Interviewer: What surface of the target does this binder cover?

Designer: A patch of strands and adjoining loops on urease subunit beta from the Pseudomonas syringae group, where hydrophobic side chains lie among charged ones. The binder is a nanobody. Every structure and binding outcome here comes from computation, not measurement.

Interviewer: The target sequence is: MVTVHQPIRPGKLPLTVMPTPGEILSPDSDIQLNSGRPTATLRAINTGDRPVQIGSHYHFFEVNKALDFPRETAFGMHLDIPAGTAVRFEPGELREVQLVQFGGTGDIHGFSGLTNGNLHDPACKQTALERARAQHFKGA

The starting nanobody is: QLQLVESGGGLVQAGGSLRLSCTASGSVFLMGWFRQGPGKEREFVAVIDWSSGTPYYVDSVKGRFTISRDNAKNTLYLQMNSLKSEDTAVYYCAAQERYYYNYRYWGKGTRVTVSS

This is the structural model for those sequences.
């Protein structure tokens, strides 16, 4: 497994970096509206015995069950890092990460199979939480 | 440089208990215990978020081991109960500073031997 360092370019320059998949930045006034997607900062720890690597657009709510963090807070969100990069958690590592809500339609399918629905649907979120708890995803 | 000094290791029969201590010489962000058994890689045991006091454990020790800290003494503890022969290892105290993601600081280790 490859350890990935933080990207060289700052994440504060949305117009000079490649957009996230499915997102197109608009002129200045629209950019502020689009850049208003909900964000969160949380601490996550790998309580497992193997490294966990998480790509930029993986649904953070559904990451490896051994990662312990306030999982509900991560619903509908992915890492706020450059597209195609990743963050790695060695066993026992705690890292503070920044998350941002998925753009586009909000449809989330696949990953660990906990969601398969739309992030804006409160019933979808409730069902995903119930699935995460039933399958012992830590922090759910 | 942050220094970590462990104590409390020893020889104990299976089913017994030991309490490990680790004193840090400066500020810590996350402190915890790792162990290395004979012929094995070093593995995570338990860590505690120093500010909140929130503990985290590897599944194999959960319910048997308790991590705690004393902020006033800058000291980390590991209470190990119901010890098994598989718990035999050198136990290392480790710490992260606030701005680093890996464990930069390690003690010299304290040996725990669990006889059957």
């Amino acid at each position: 497994m490859v350890t990935v360092h933080q990207p060289i370019r700052p994440g504060k320059l949305p117009l000079t970096v490649m957009p996230t998949p499915g997102e197109i930045l608009s002129p200045d006034s629209d950019i502020q509206l689009n850049s208003g997607r909900p964000t969160a900062t949380l601490r996550a720890i790998n309580t497992g015995d193997r490294p966990v690597q998480i790509g930029s657009h993986y649904h953070f709510f559904e990451v490896n069950k051994a990662l312990d963090f306030p999982r509900e807070t991560a619903f509908g969100m992915h890492l706020d890092i450059p597209a195609g990069t990743a963050v790695r958690f060695e066993p026992g590592e705690l890292r503070e990460v920044q998350l941002v809500q998925f753009g586009g339609t909000g449809d989330i399918h696949g990953f660990s199979g906990l969601t398969n629905g739309n992030l804006h649907d409160p019933a979808c979120k409730q069902t995903a939480l119930e699935r995460a708890r039933a399958q012992h995803f830590k922090g759910a | 440089q942050l220094q970590l000094v462990e104590s409390g290791g020893g020889l104990v029969q299976a089913g017994g208990s030991l309490r490990l201590s680790c004193t840090a010489s400066g500020s810590v962000f996350l402190m915890g215990w790792f162990r290395q058994g004979p012929g094995k890689e070093r593995e995570f045991v338990a860590v505690i978020d120093w500010s909140s006091g929130t503990p985290y454990y590897v599944d194999s020790v959960k319910g048997r081991f308790t991590i705690s800290r004393d902020n006033a003494k800058n000291t980390l503890y590991l209470q190990m109960n119901s010890l098994k022969s598989e718990d035999t290892a050198v136990y290392y105290c480790a710490a992260q500073e606030r701005y680093y993601y890996n464990y930069r600081y390690w003690g010299k280790g304290t040996r725990v031997t669990v006889s059957s």

Numbering runs sequentially along each chain, with no antibody scheme. In which direction does tyrosine 56 to leucine, with glutamine 96 to asparagine, push binding?

Designer: The binder's Tyr56, beside CDR2, rests on target Ile45, Thr47 and Asp68, while Gln96 in CDR3 grazes target Glu93 and Leu94. Predicted binding goes sharply downward. No reliable pose emerges, so I cannot separate the two effects.

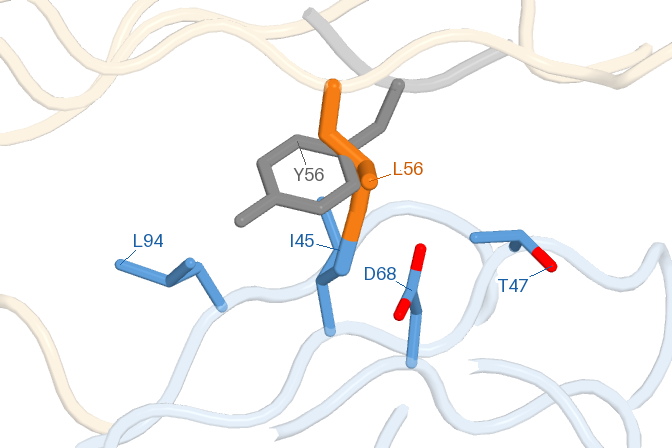
Tyrosine 56 to leucine, with the old side chain gray, the new one orange, and target Ile45, Thr47, Asp68 and Leu94 blue. These views use one predicted model apiece and draw its polar contacts as dashes; the text counts only contacts that most of the models share.

Interviewer: What would you expect from aspartate 49 to leucine with glutamine 96 to valine?

Designer: Asp49 in CDR2 forms a salt bridge with target Arg43, and Gln96 has only its light contacts. Expect much weaker binding. The model cannot place this variant with confidence. Losing the charge pair may matter, though valine could also contribute.

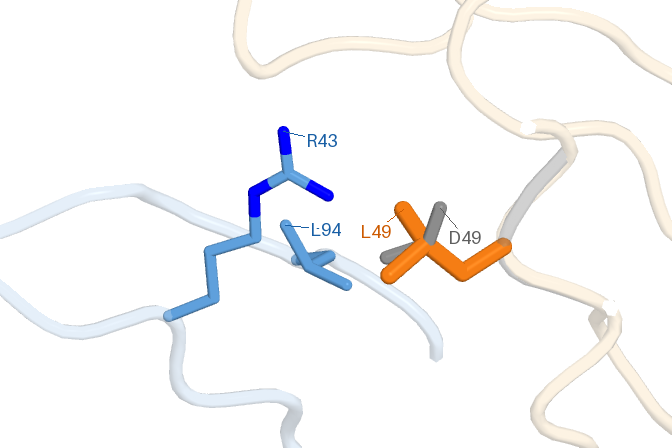
Aspartate 49 to leucine, laid onto the earlier pose, with target Arg43 and Leu94.

Interviewer: How does tyrosine 56 to tryptophan, with asparagine 102 to isoleucine, change affinity?

Designer: Tyr56 covers target Ile45, Thr47 and Asp68, and Asn102 in CDR3 brushes target Glu93. The pair raises predicted affinity, so this becomes the parent sequence, the one the next round builds on. Trp56 covers the same residues, perhaps more fully with its larger ring, while Ile102 makes no lasting contact. Gln96 gains a hydrogen bond to the backbone of target Leu94, and binder Phe29 loses contact with target Arg43.

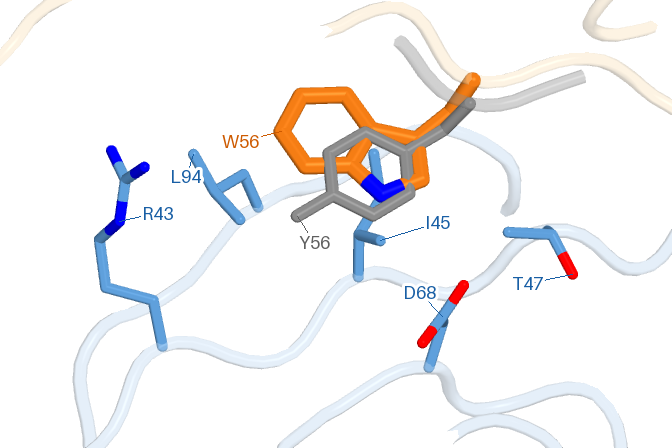
Tyrosine 56 to tryptophan, with target Ile45, Thr47 and Asp68.

Interviewer: Which way does binding move with aspartate 49 to glutamate and isoleucine 102 to glutamine?

Designer: Asp49 pairs with target Arg43, and Ile102 has no steady partner. Predicted binding moves upward, and both mutations enter the parent sequence. Glu49 keeps the salt bridge, and Gln102 just reaches target Glu93. The longer acid or the more polar rim residue could be responsible.

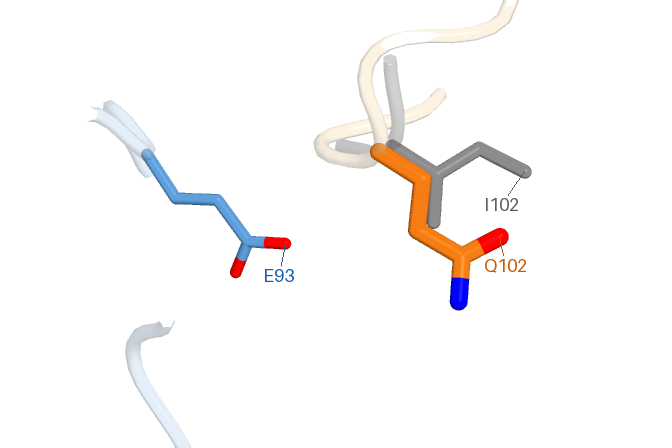
Isoleucine 102 to glutamine, with target Glu93.

Interviewer: What would you expect from phenylalanine 29 to tyrosine?

Designer: Phe29 in CDR1 lies against target Leu94. Expect roughly unchanged binding. Tyr29 hydrogen-bonds to target Arg43 instead, which looks like an even trade. The parent sequence keeps phenylalanine.

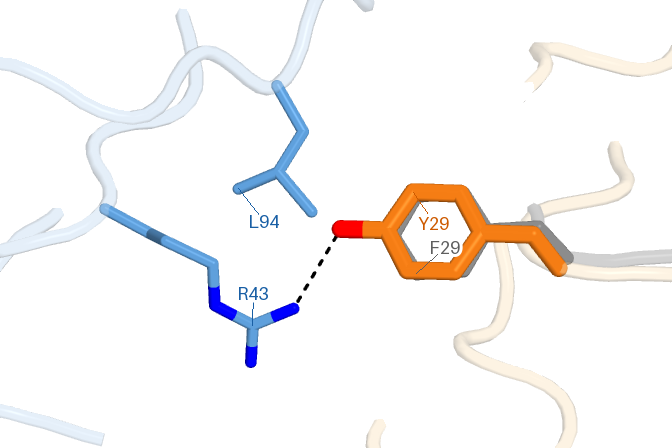
Phenylalanine 29 to tyrosine, with target Arg43 and Leu94.

Interviewer: How does tryptophan 56 to tyrosine, with tyrosine 101 to arginine, change affinity?

Designer: Trp56 sits on target Ile45, Thr47 and Asp68, and Tyr101 in CDR3 leans on target Arg95. Predicted affinity falls steeply. Tyr56 keeps the same partners, but Arg101 brings a positive charge against Arg95, and binder Tyr103 loses contact with target Glu93. Repulsion is a plausible contributor.

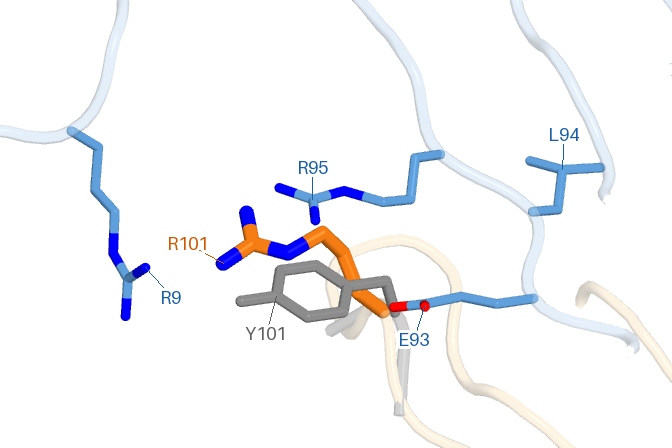
Tyrosine 101 to arginine, with the old binder laid onto the new pose near target Arg9, Glu93, Leu94 and Arg95.

Interviewer: Where does glutamine 96 to tryptophan, with tyrosine 101 to arginine, push binding?

Designer: Gln96 skims target Gly92, Glu93 and Leu94, and Tyr101 meets target Arg95. The prediction is far downward. Trp96 presses on Glu93, and Arg101 forms a salt bridge with it but remains close to Arg95. The binder shifts, bringing Trp56 onto Leu94 while its Phe44 leaves target Pro91 and its Tyr103 leaves Glu93. The new contacts apparently cannot offset the disturbance.

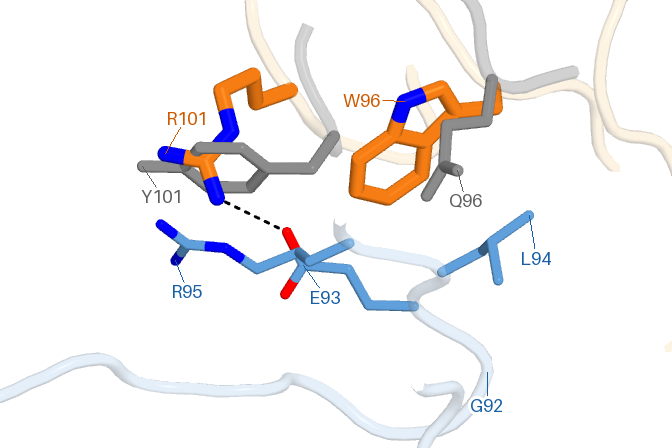
Tyrosine 101 to arginine and glutamine 96 to tryptophan, with target Gly92 through Arg95.

Interviewer: What should we expect from glutamate 49 to tyrosine with tyrosine 101 to histidine?

Designer: Glu49 pairs with target Arg43, and Tyr101 rests on target Arg95. Expect much weaker binding. Tyr49 hydrogen-bonds to Arg43 and lies against it and target Leu94, while His101 still meets Arg95. The missing salt bridge, the smaller ring at 101, or both may explain it.

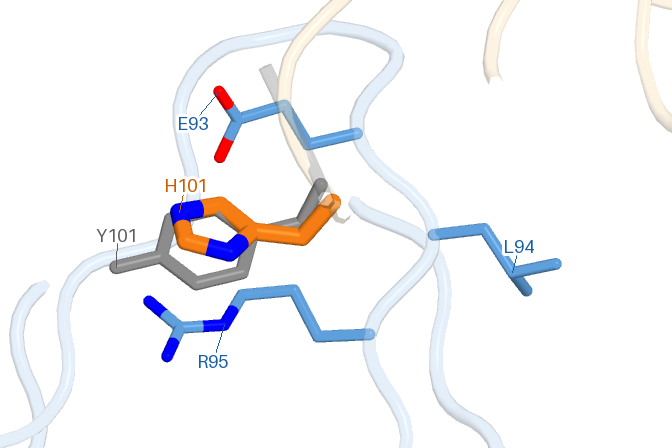
Tyrosine 101 to histidine, with target Glu93, Leu94 and Arg95.

Interviewer: How does affinity respond to leucine 30 to lysine with tyrosine 101 to lysine?

Designer: Leu30 in CDR1 contacts target Leu94, next to Tyr101's partner Arg95. Modelled affinity drops heavily, and there is no dependable pose to inspect. Chemically, lysines seem poor partners for a leucine and an arginine.

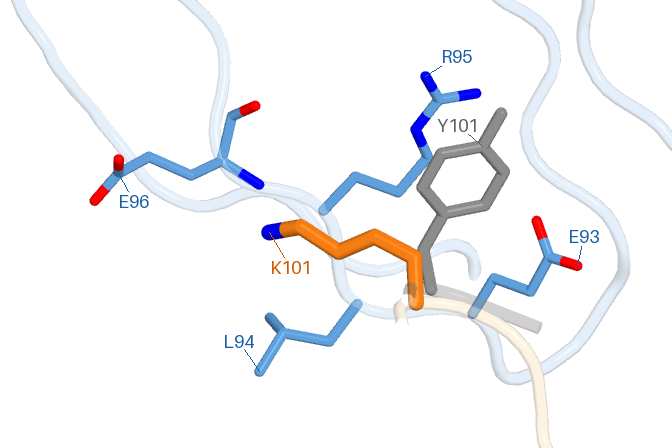
Tyrosine 101 to lysine, laid onto the earlier pose, with target Glu93 through Glu96.

Interviewer: In which direction do phenylalanine 29 to histidine and tyrosine 103 to arginine take binding?

Designer: Phe29 touches target Leu94. Tyr103 in CDR3 hydrogen-bonds to the backbone of target Gly92 and lies over Gly92 and Glu93. Predicted binding goes steeply downward. His29 only grazes target Arg43 and Leu94, Arg103 finds no steady partner, and the pose shifts, with Tyr101 leaving target Arg95. Tyr103 may help position the loop, though this round does not isolate it.

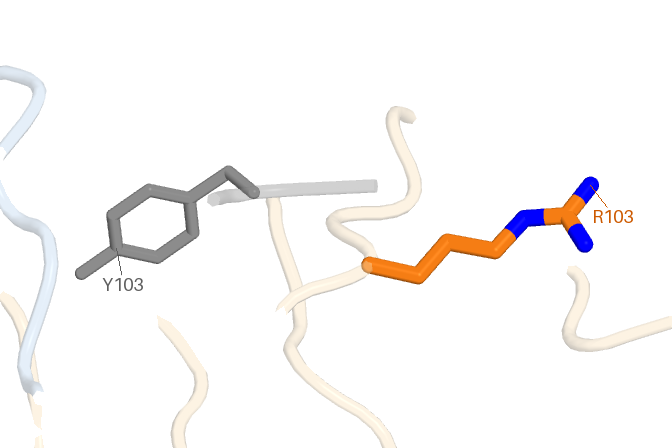
Tyrosine 103 to arginine, with the old binder laid onto the new pose and no target residue near enough to draw.

Interviewer: What would you expect from glutamine 102 to leucine?

Designer: Gln102 only brushes target Glu93. Expect weaker binding. Leu102 brushes it too, but neighbouring Tyr103 no longer rests on that glutamate. Glutamine may support the loop's shape better than a hydrophobic residue does. If so, the earlier gain with isoleucine here may have owed more to the accompanying tryptophan.

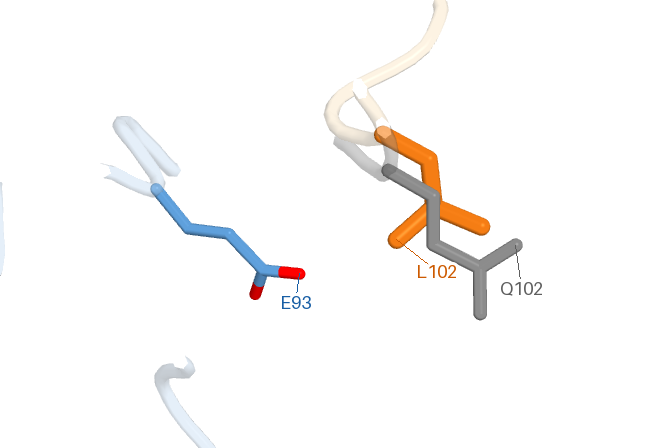
Glutamine 102 to leucine, with target Glu93.

Interviewer: How does tyrosine 101 to arginine, with tyrosine 103 to phenylalanine, change affinity?

Designer: Tyr101 lies on target Arg95, and Tyr103 holds target Gly92 and Glu93. The pair greatly lowers predicted affinity. Arg101 again sits near a like charge. Phe103 stays on Gly92 but has no hydroxyl for the hydrogen bond, and it loses Glu93. Either change could be costly.

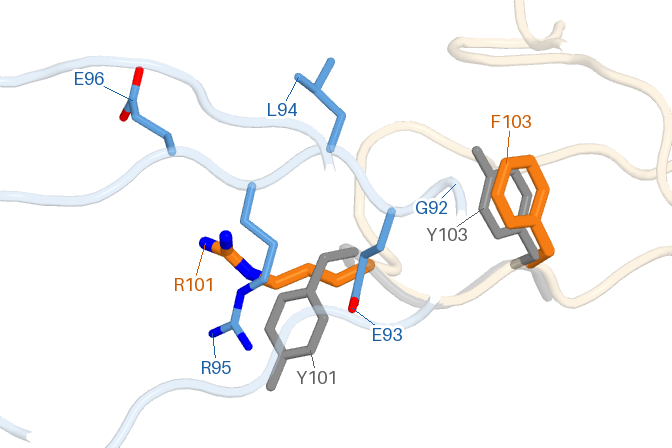
Tyrosine 101 to arginine and tyrosine 103 to phenylalanine, with target Gly92 through Glu96.

Interviewer: Which way does glutamine 96 to leucine, with tyrosine 103 to serine, push binding?

Designer: Gln96 lightly meets target Gly92 through Leu94, while Tyr103 bonds to Gly92 and covers Glu93. The prediction is far downward, with no trustworthy pose. Serine has a hydroxyl, but is probably too short to put it where tyrosine does.

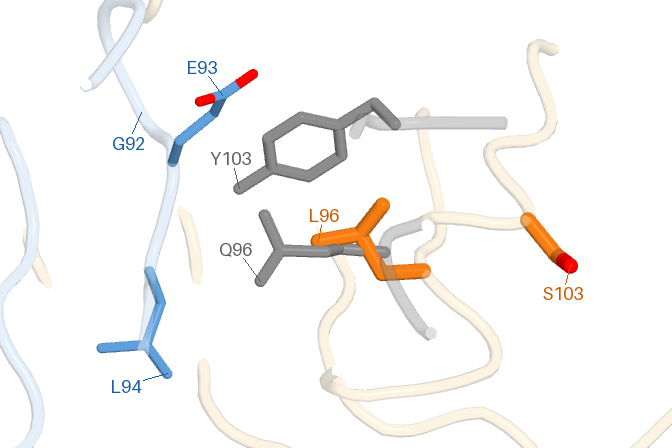
Tyrosine 103 to serine and glutamine 96 to leucine, laid onto the earlier pose, with target Gly92, Glu93 and Leu94.

Interviewer: What would you expect from tyrosine 103 to leucine alone?

Designer: Tyr103 has that same backbone bond and ring contact with target Gly92 and Glu93. Expect much weaker binding. Leu103 scarcely reaches Gly92, and the binder shifts, with Trp56 now meeting target Leu94. This mutation isolates the position and suggests that hydrophobic bulk cannot replace the ring and its hydroxyl.

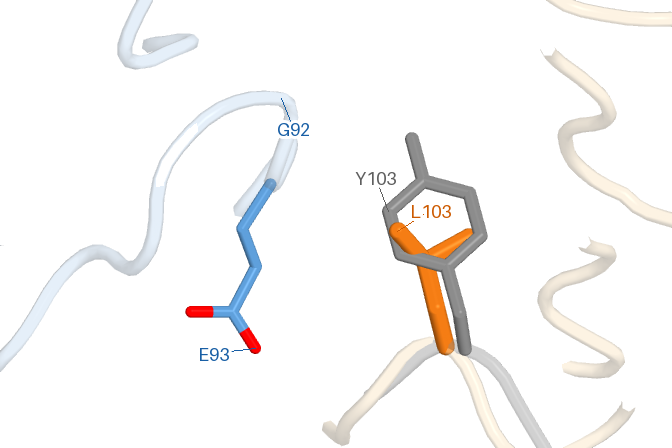
Tyrosine 103 to leucine, with target Gly92 and Glu93.

Interviewer: How does tyrosine 101 to tryptophan, with tyrosine 103 to glycine, change affinity?

Designer: The first tyrosine engages target Arg95, the second target Gly92 and Glu93. Computed affinity falls sharply. The pose moves, and neither replacement keeps a steady contact. With Tyr103 gone, we learn little about tryptophan at 101 on its own.

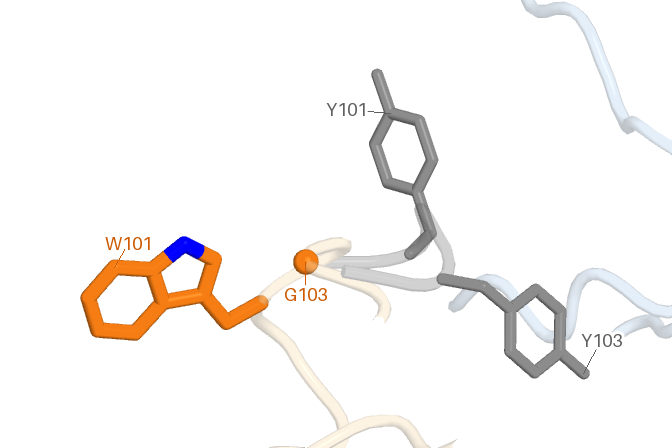
Tyrosine 101 to tryptophan and tyrosine 103 to glycine, with the old binder laid onto the new pose and no target residue near enough to draw.

Interviewer: In which direction does glutamine 96 to arginine push binding?

Designer: Gln96 makes only glancing contact with target Gly92, Glu93 and Leu94. Predicted binding goes upward, and Arg96 joins the parent sequence. It hydrogen-bonds to the Leu94 backbone, and binder Tyr101 gains contact with Glu93. The longer side chain probably reaches that backbone more readily.

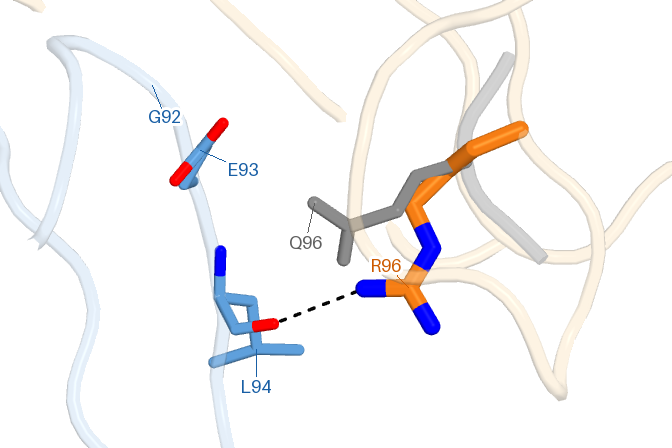
Glutamine 96 to arginine, with target Gly92, Glu93 and Leu94.

Interviewer: What would you expect from tryptophan 56 to phenylalanine with tyrosine 101 to glutamine?

Designer: Trp56 now rests on target Ile45 and Thr47, and Tyr101 on target Glu93 and Arg95. Expect far weaker binding. No convincing pose emerges, so I can only suspect that shrinking one ring and removing another sacrifices too much packing.

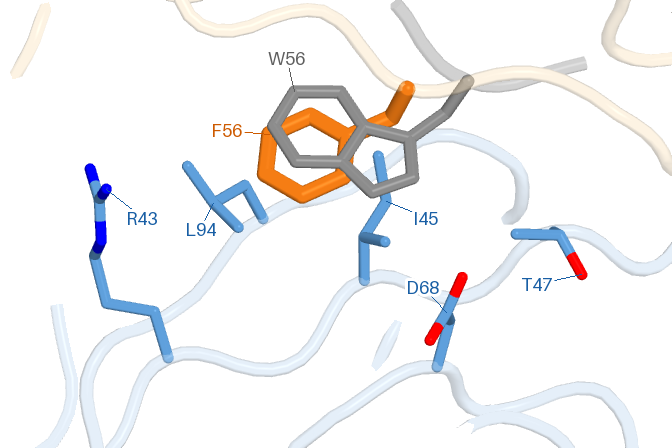
Tryptophan 56 to phenylalanine, with target Ile45, Thr47 and Asp68.

Interviewer: How does tryptophan 56 to tyrosine alone change affinity?

Designer: Trp56 covers target Ile45 and Thr47, and replacing it lowers predicted affinity. Tyr56 touches the same pair, so the contacts do not explain the difference. Tryptophan's broader face may simply fit them better.

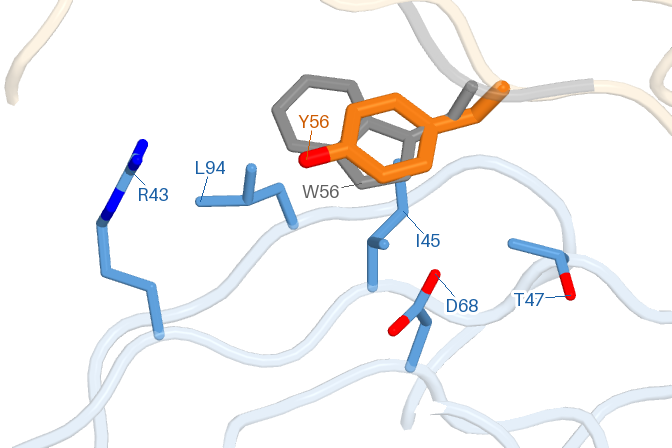
Tryptophan 56 to tyrosine, with target Ile45, Thr47 and Asp68.

Interviewer: Which design ranks highest overall?

Designer: The one carrying aspartate 49 to glutamate, tyrosine 56 to tryptophan, glutamine 96 to arginine and asparagine 102 to glutamine. It is predicted to bind far better than the start, with a confidently modelled interface.

Its sequence is: QLQLVESGGGLVQAGGSLRLSCTASGSVFLMGWFRQGPGKEREFVAVIEWSSGTPWYVDSVKGRFTISRDNAKNTLYLQMNSLKSEDTAVYYCAARERYYYQYRYWGKGTRVTVSS

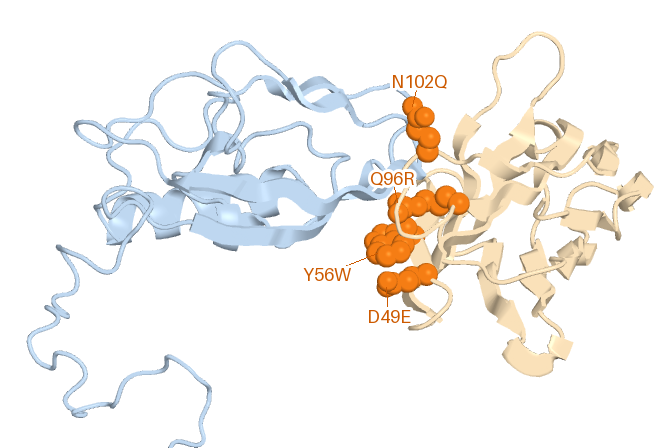
The whole final complex, with the target pale blue, the binder pale orange, and side chains that differ from the start as orange spheres.

Interviewer: So what does this target want from a binder?

Designer: The predictions favor a CDR3 that grips the target from Gly92 to Arg95. Binder Tyr103 supplies a ring and a hydrogen bond to the Gly92 backbone, and binder Arg96 reaches the Leu94 backbone. Single mutations support both choices, as well as glutamine over leucine at 102. Tyr101 offers a neutral aromatic face to target Glu93 and Arg95. Every variant replacing it fares far worse in the predictions, although each carries a second mutation.

Elsewhere they favor tryptophan at 56 over target Ile45 and Thr47, and an acid at 49 facing target Arg43. The modelled interface also keeps binder Leu30 on target Leu94, binder Phe44 on target Thr47, Pro91 and Gly92, and binder Asp59 paired with target Lys138, though no round isolates those positions.

The predictions argue against a positive charge beside target Arg95, an uncharged residue at binder position 49, a smaller side chain at 56, and giving up the tyrosine at 103.